The surface our binder covered was a patch of short helices and neighbouring loops, where small alanines and exposed leucines lay between acidic side chains. It belonged to the UPF0125 protein BWZ07_01872, from Pseudomonadota, and the binder was a nanobody of 113 residues. We never made or tested any of these molecules, so every structure and every effect on binding was a prediction.

Here is the target sequence: MSDSRNLQVEVVYALPDRVWRVPLVLASGSTVGDAVAASGLLDRLEDLANKPLDCGVFSQACSLNRVLQDGDRVEIYRPLLCDPKEVRRERAKR

And here is the starting nanobody: DVQLQASGGGSVQAGGSLRLSCVASQNVDSLPFTGWYRQVPGSQRERVALISSTIIQYAGSVEGRFTISRDNAKNSIYLQMNNLKPEDSAVYYCRAFKDRSYWGQGTQVTVSS

A model of the two together, with the target as the first chain:
């Protein structure tokens, strides 16, 4: 049975001049990695797929193995840029 | 790095079956997802099927005819292709995502009418 309860989630990837938002319905127990894969963004945006992927949920960095909750917004971060201020601000959040 | 070796392509008549195999250099159940893609000359590579621990997806054009599976003991991902059609002719690639995408070499599938 693929009858796990469904989650409504969204995968977002934003650049200064563009944003992709992909709403998804996924089975309960799905992970952040599943949402990214199901979004199709790694197929459409080859540059994104060719670099180490960083993601978060509601502005908190997380692993691809994090189990989703209903209503989660998965945020794909831009590939690493050398910006120590942005990195420190993200790490300082609790 | 993940190294992938795809095999199992060939020529068949329409209505026939083929099973593609892809052997990974590491355990496939530890990867966020794996999948099969195909490409005809002059077109973009398209997703055919994707599998992870919790999801399986198919392109609409192959649903009901193709089955993706994996065997973690053999580090392998499979694509069973039944009721093949001439429009399924393409080079098929397996993909594994770990920190980024890794691709196998293509294997040619040719379906004659």
């Amino acid at each position: 049975m693929s009858d796990s309860r469904n989650l409504q989630v969204e995968v977002v990837y934003a650049l200064p001049d563009r944003v992709w938002r992909v709403p998804l319905v996924l089975a309960s127990g799905s992970t952040v990695g599943d949402a990214v894969a199901a979004s199709g963004l790694l197929d459409r945006l080859e540059d994104l797929a060719n670099k180490p992927l960083d993601c978060g949920v509601f502005s908190q960095a997380c692993s691809l193995n994090r189990v989703l909750q209903d209503g989660d917004r998965v945020e794909i971060y831009r590939p690493l840029l050398c910006d120590p201020k942005e990195v420190r601000r993200e790490r300082a959040k609790r | 790095d993940v190294q992938l070796q795809a095999s199992g392509g060939g020529s068949v008549q329409a209505g026939g079956s083929l099973r593609l195999s892809c052997v990974a250099s590491q355990n496939v159940d530890s990867l966020p997802f794996t999948g099969w893609y195909r490409q005809v000359p002059g077109s973009q590579r398209e997703r055919v099927a994707l599998i992870s621990s919790t999801i399986i997806q198919y392109a609409g054009s192959v649903e009901g005819r193709f089955t993706i599976s994996r065997d973690n003991a053999k580090n392998s991902i499979y694509l069973q292709m039944n009721n093949l059609k001439p429009e399924d002719s393409a080079v098929y690639y397996c993909r594994a995502f770990k920190d980024r995408s890794y691709w196998g070499q293509g294997t040619q599938v040719t379906v004659s009418s």

I'll number each chain sequentially, without an antibody numbering scheme. Mutations were always in the binder, and each design was compared with the parent sequence, meaning the best one up to that point.

In the starting model, CDR1 lay against the target's Ala37, Leu42 and Leu64, while CDR2 gathered around its Asp34. CDR3 followed the target from Ala49 to Leu53, making backbone hydrogen bonds. The binder's Tyr37 and Arg47, from the framework, joined its Arg95 around the target's Asp43.

We began in CDR2 with Ser52 to Asn, which ranked lower than the parent sequence. Serine had hydrogen-bonded to the target's Asp34, but with asparagine the binder could not be placed reliably. An amide can donate hydrogen bonds too, so perhaps its extra size was the difficulty.

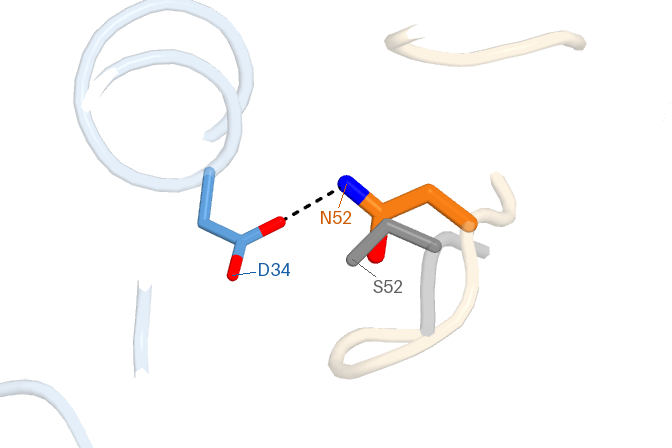
Ser52 to Asn beside the target's Asp34, with the old side chain gray, the new one orange and target residues blue. Each close-up shows one of several predicted models, with close polar atoms joined by dashes; some don't hold up in repeat predictions, and the text doesn't count them.

Phe33 to Leu, in CDR1, ranked far worse. The ring had rested on the target's Ala37 and Leu42, and without it no dependable arrangement of the complex emerged. Leucine is also hydrophobic, but it may not cover that patch as a broad, flat ring does.

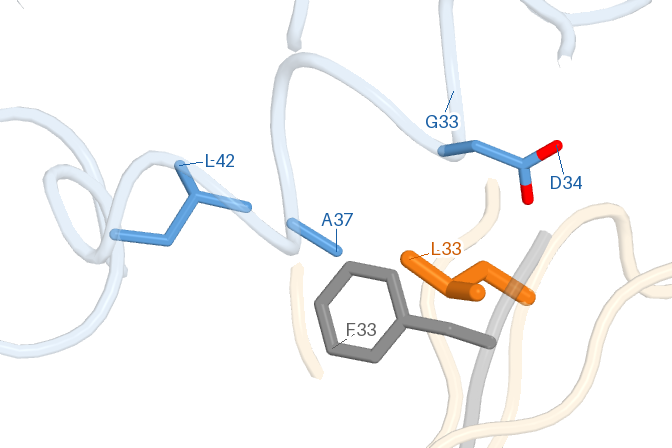
Phe33 to Leu with the target's Gly33, Asp34, Ala37 and Leu42.

Next door, Pro32 to Ala outperformed the parent sequence in silico. Proline had leaned on the target's Leu64, whereas alanine only grazed Leu64 and Asp34, so the contacts did not explain the gain. Possibly the loop settled better without proline's ring. We carried Ala32 forward.

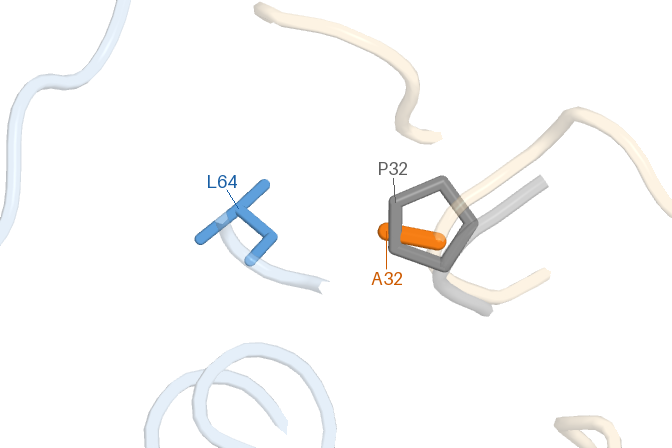
Pro32 to Ala near the target's Leu64.

Ile55 to Val, in CDR2, also ranked higher. Valine kept isoleucine's contact with the target's Asp34 and added one with Ala38. Nearby, the binder's Ser53 gained hydrogen bonds to Asp34, and its Thr54 gained one to the target's Ser30. Removing a carbon may have let the loop sit more snugly. Val55 joined the parent sequence.

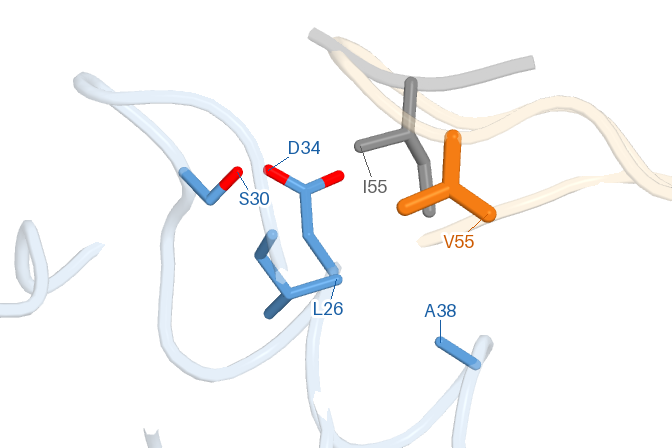
Ile55 to Val with the target's Leu26, Ser30, Asp34 and Ala38.

Ser52 to Gly ranked about level with that new parent sequence. The hydrogen bond to the target's Asp34 disappeared, the binder's Ala32 settled onto the target's Leu64, and Val55 left the target's Ala38. The serine hydroxyl seemed dispensable, perhaps because its neighbours already engaged the aspartate. The parent sequence kept serine.

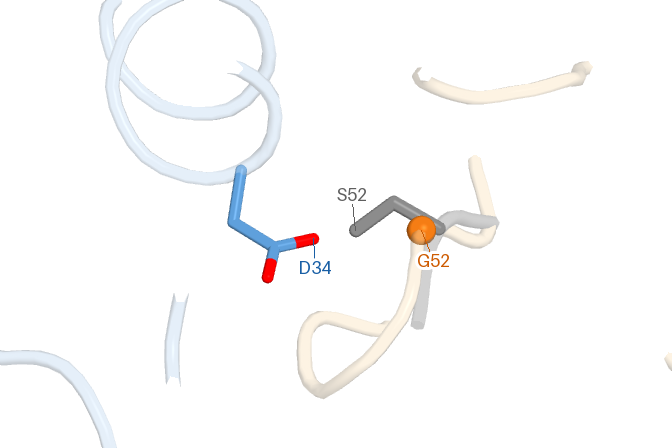
Ser52 to Gly beside the target's Asp34.

Phe33 to Gly scored far below the parent sequence. With no side chain, this position lost hold of the target's Ala37 and Leu42. The binder's Ala32 and Phe97 found new contacts, but Phe97 left the target's Ala49, and Ser53 and Thr54 lost their backbone hydrogen bonds to the target's Asp34. This suggested that the ring also helped position the surrounding loops.

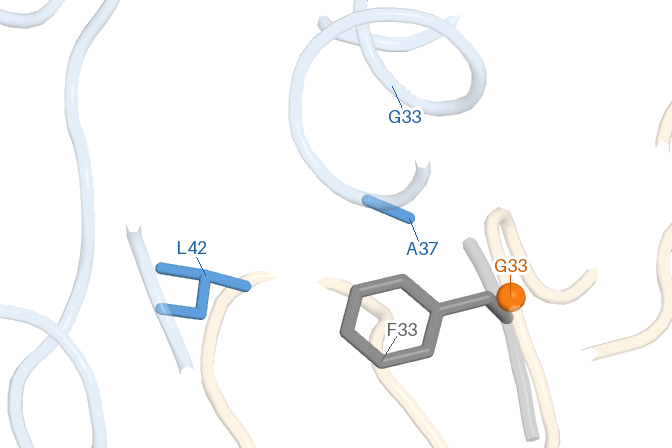
Phe33 to Gly with the target's Gly33, Ala37 and Leu42.

The next design combined Phe33 to Tyr, Phe97 to Tyr, Arg100 to Gln and Ser101 to Thr, and it ranked much lower. Both tyrosines still reached the target's hydrophobic residues, and Thr101 kept the backbone bond to the target's Ala49. Gln100 only brushed the stretch where arginine had lain against the target's Lys51 and Pro52. That loss, or the cost of burying hydroxyls, could have mattered, but we could not separate the mutations.

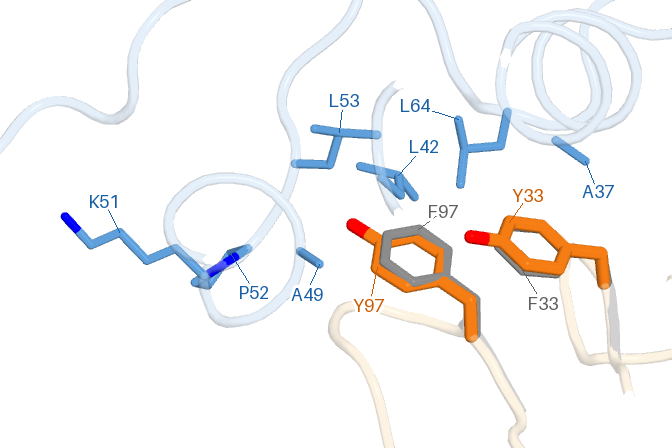
Phe97 to Tyr and Phe33 to Tyr, with target residues including Ala37, Leu42, Leu53 and Leu64.

Ser52 to Pro was predicted to destabilize the complex severely. Where serine had bonded to the target's Asp34, the model now offered no trustworthy placement. Glycine had given up the same hydroxyl harmlessly, so proline's ring and restricted backbone were the likelier cause.

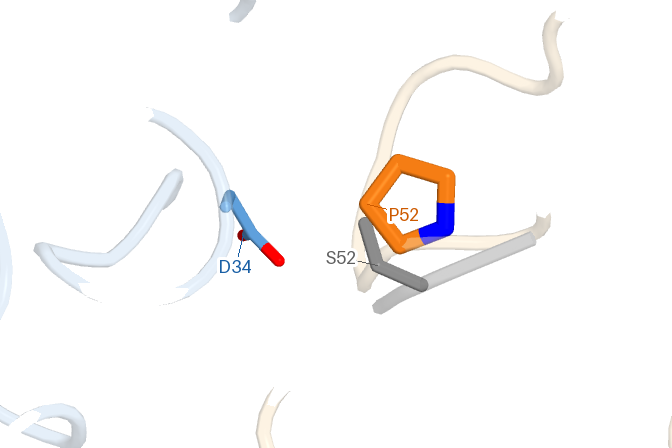
Ser52 to Pro beside the target's Asp34.

Back in CDR1, Ala32 to Leu underperformed in silico. Alanine had skimmed the target's Gly33 and Leu64, and leucine pressed against Gly33. Meanwhile the binder's Thr54 and Asp99 lost backbone hydrogen bonds to the target's Asp34 and Leu53, respectively, and Arg100 left the target's Lys51. The larger side chain may have gained its contact by nudging the binder out of position.

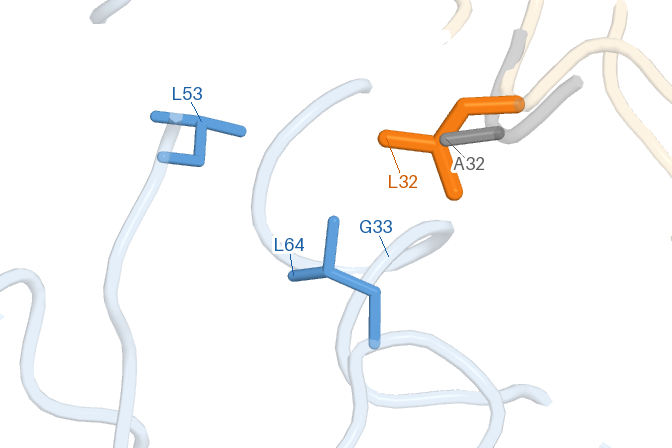
Ala32 to Leu with the target's Gly33, Leu53 and Leu64.

Phe33 to Ile, Leu50 to Phe, Gln57 to Trp and Ser101 to Val together ranked far worse. The original residues had touched the target's Ala37, Ala38, Leu42 and Ala49, but this design's position was too uncertain to read contacts from. Losing the ring at 33 was one suspect, and crowding the helix with new aromatics was another.

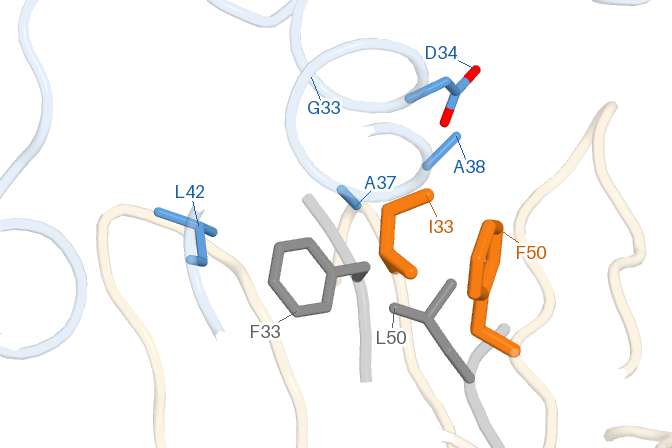
Phe33 to Ile and Leu50 to Phe, with target residues including Ala37, Ala38 and Leu42.

Another combination, Phe33 to Leu, Leu50 to Phe, Ser52 to Pro and Lys98 to Arg, also scored far below the parent sequence. No credible binding geometry replaced the old contacts with the target's Asp34, Ala37 and Leu42. Leu33 and Pro52 had each been damaging alone, so we learned little about the binder's Phe50 or Arg98.

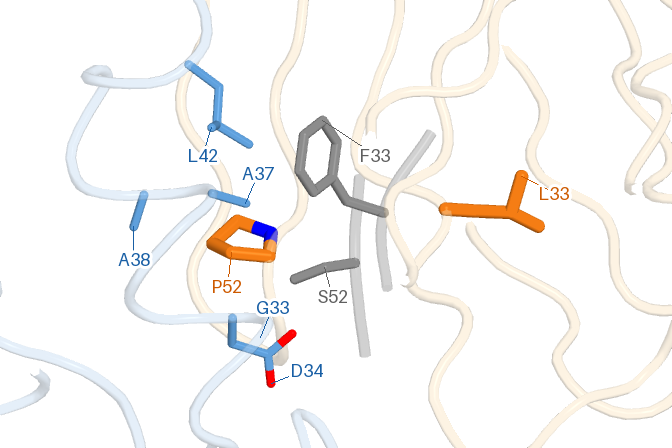
Phe33 to Leu and Ser52 to Pro, with target residues including Asp34, Ala37 and Leu42.

Phe33 to Leu then came up alone again, now with Ala32 and Val55 present, and ranked much lower. The binder once more lacked a reliable placement. Those earlier gains had apparently not relieved the need for a ring over the target's Ala37 and Leu42.

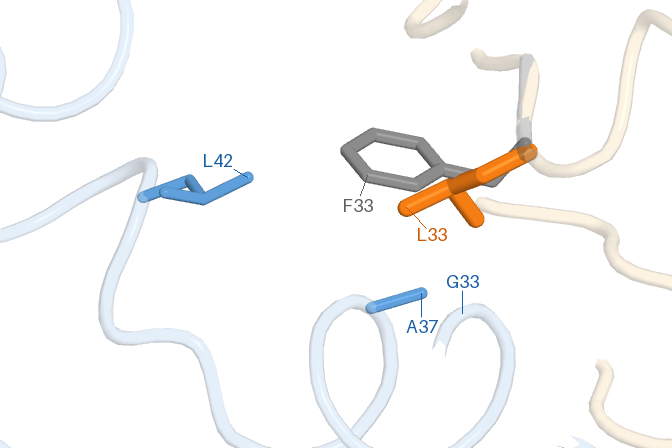
Phe33 to Leu, laid onto the earlier design's pose, with the target's Gly33, Ala37 and Leu42.

Ser52 to Arg heavily underperformed in silico. You might expect a salt bridge where serine had bonded to the target's Asp34, but no convincing complex formed in the model. Taken with asparagine and proline, this suggested that the position had room only for very small residues.

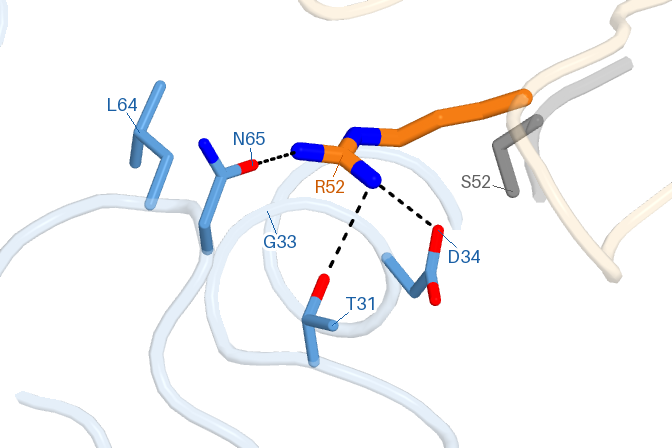
Ser52 to Arg, with target residues including Thr31, Asp34 and Leu64.

Thr54 to Ser, in the same loop, ranked lower. Serine kept the side-chain hydrogen bonds to the target's Ser30 and Asp34, but the backbone bond to Asp34 went, as did the contact between the binder's Phe97 and the target's Ala49. Threonine's methyl branch may have helped hold the loop in shape.

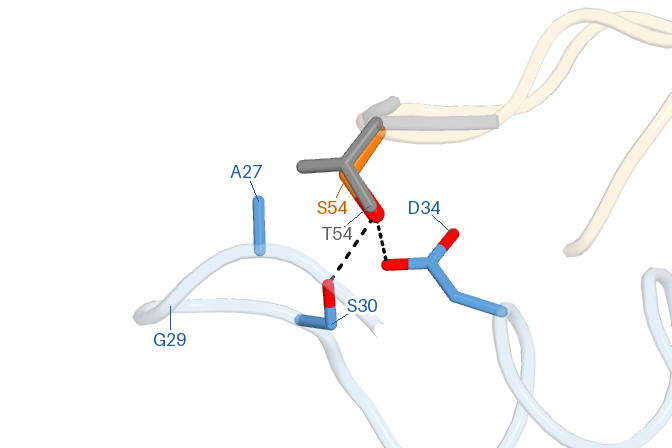
Thr54 to Ser with the target's Ala27, Gly29, Ser30 and Asp34.

A design with Ala32 to Gly, Val55 to Phe, Arg95 to Glu and Phe97 to Arg ranked far worse, and its docking was unresolved. Arg95 had formed a salt bridge with the target's Asp43, which glutamate would be expected to repel. Phe97 had covered the target's Leu42, Ala49 and Leu53, an unwelcoming place for a charge. Both explanations were plausible, but neither mutation was tried alone.

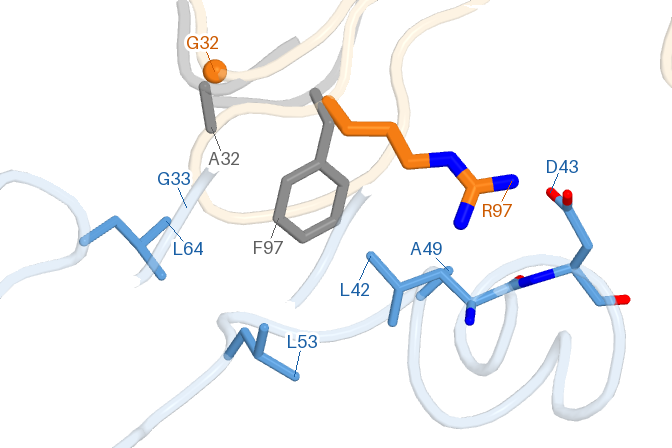
Phe97 to Arg and Ala32 to Gly, laid onto the earlier design's pose, with target residues including Leu42, Asp43, Leu53 and Leu64.

Thr34 to Ala, Ser52 to Gly, Asp99 to Asn and Ser101 to Ala together scored above the parent sequence. The binder's position 34 had no lasting target contact before or after, and Gly52 again gave up its bond to the target's Asp34. Asn99 and Ala101 preserved the backbone bonds to the target's Leu53 and Ala49, and Ala101 now also nestled against Ala49. Elsewhere, the binder's Arg100 bonded to the target's Asn50 backbone, Ala32 met the target's Leu64, and Val55 left the target's Ala38.

Gly52 alone had been neutral, so the gain probably involved the other mutations, though none could be singled out. All four entered the parent sequence.

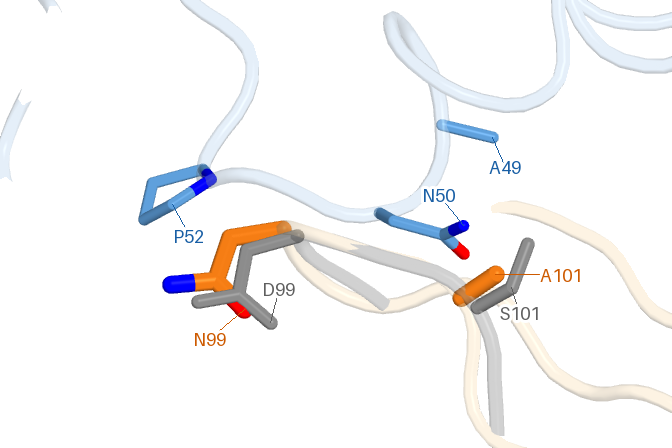
Asp99 to Asn and Ser101 to Ala, with the target's Ala49, Asn50 and Pro52.

Leu31 to Phe, in CDR1, left the ranking essentially unchanged. Neither side chain made sustained contact with the target, so the ring presumably had nothing to cover. We kept leucine.

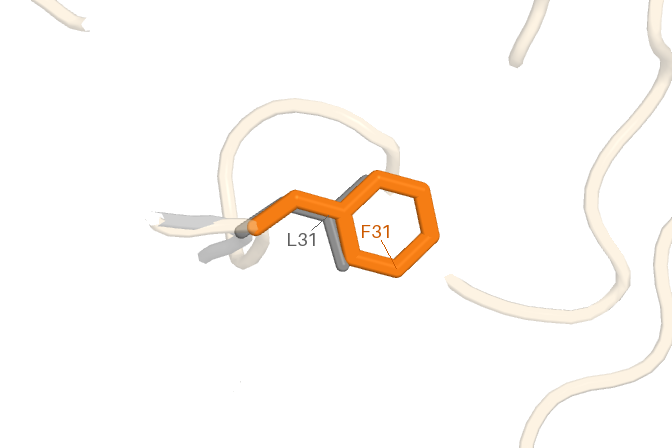
Leu31 to Phe, with no target residue close enough to be drawn.

Asp29 to Ser likewise scored about even with the parent sequence. This CDR1 position stayed clear of the target with either residue, which probably explained why removing its charge mattered so little. Aspartate stayed.

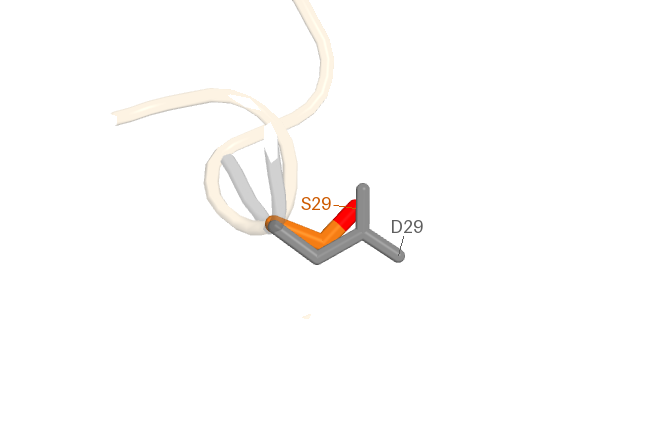
Asp29 to Ser, with no target residue near enough to be shown.

The best design overall therefore carried Pro32 to Ala, Thr34 to Ala, Ser52 to Gly, Ile55 to Val, Asp99 to Asn and Ser101 to Ala. It ranked far higher than the starting nanobody, although its predicted interface was only moderately confident.

Here is its sequence: DVQLQASGGGSVQAGGSLRLSCVASQNVDSLAFAGWYRQVPGSQRERVALIGSTVIQYAGSVEGRFTISRDNAKNSIYLQMNNLKPEDSAVYYCRAFKNRAYWGQGTQVTVSS

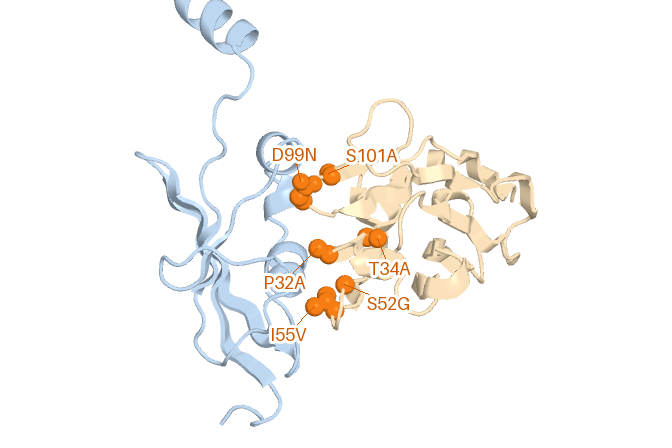
The whole final complex, with the target pale blue, the binder pale orange and side chains that differ from the start as orange spheres.

So what did this target want from a binder? Most clearly, the predictions favored phenylalanine at binder position 33, over the target's Ala37 and Leu42, with a small alanine beside it at 32. Around the target's Asp34 they favored a compact CDR2, with serine or glycine at 52, Ser53 and Thr54 donating hydrogen bonds, and valine at 55.

The best model also kept Phe97 on the target's leucines, and Tyr37, Arg47 and Arg95 around the target's Asp43, although no single mutation probed these. Its Asn99 and Ala101 paired with the target's backbone at Leu53 and Ala49, with Arg100 reaching the target's Asn50 between them.

In the binder, the predictions argued against leucine or glycine at 33, bulk at 32, proline or larger side chains at 52, and trimming Thr54 to serine. More tentatively, they favored keeping positive charge opposite the target's Asp43 and keeping charge off its leucine patch.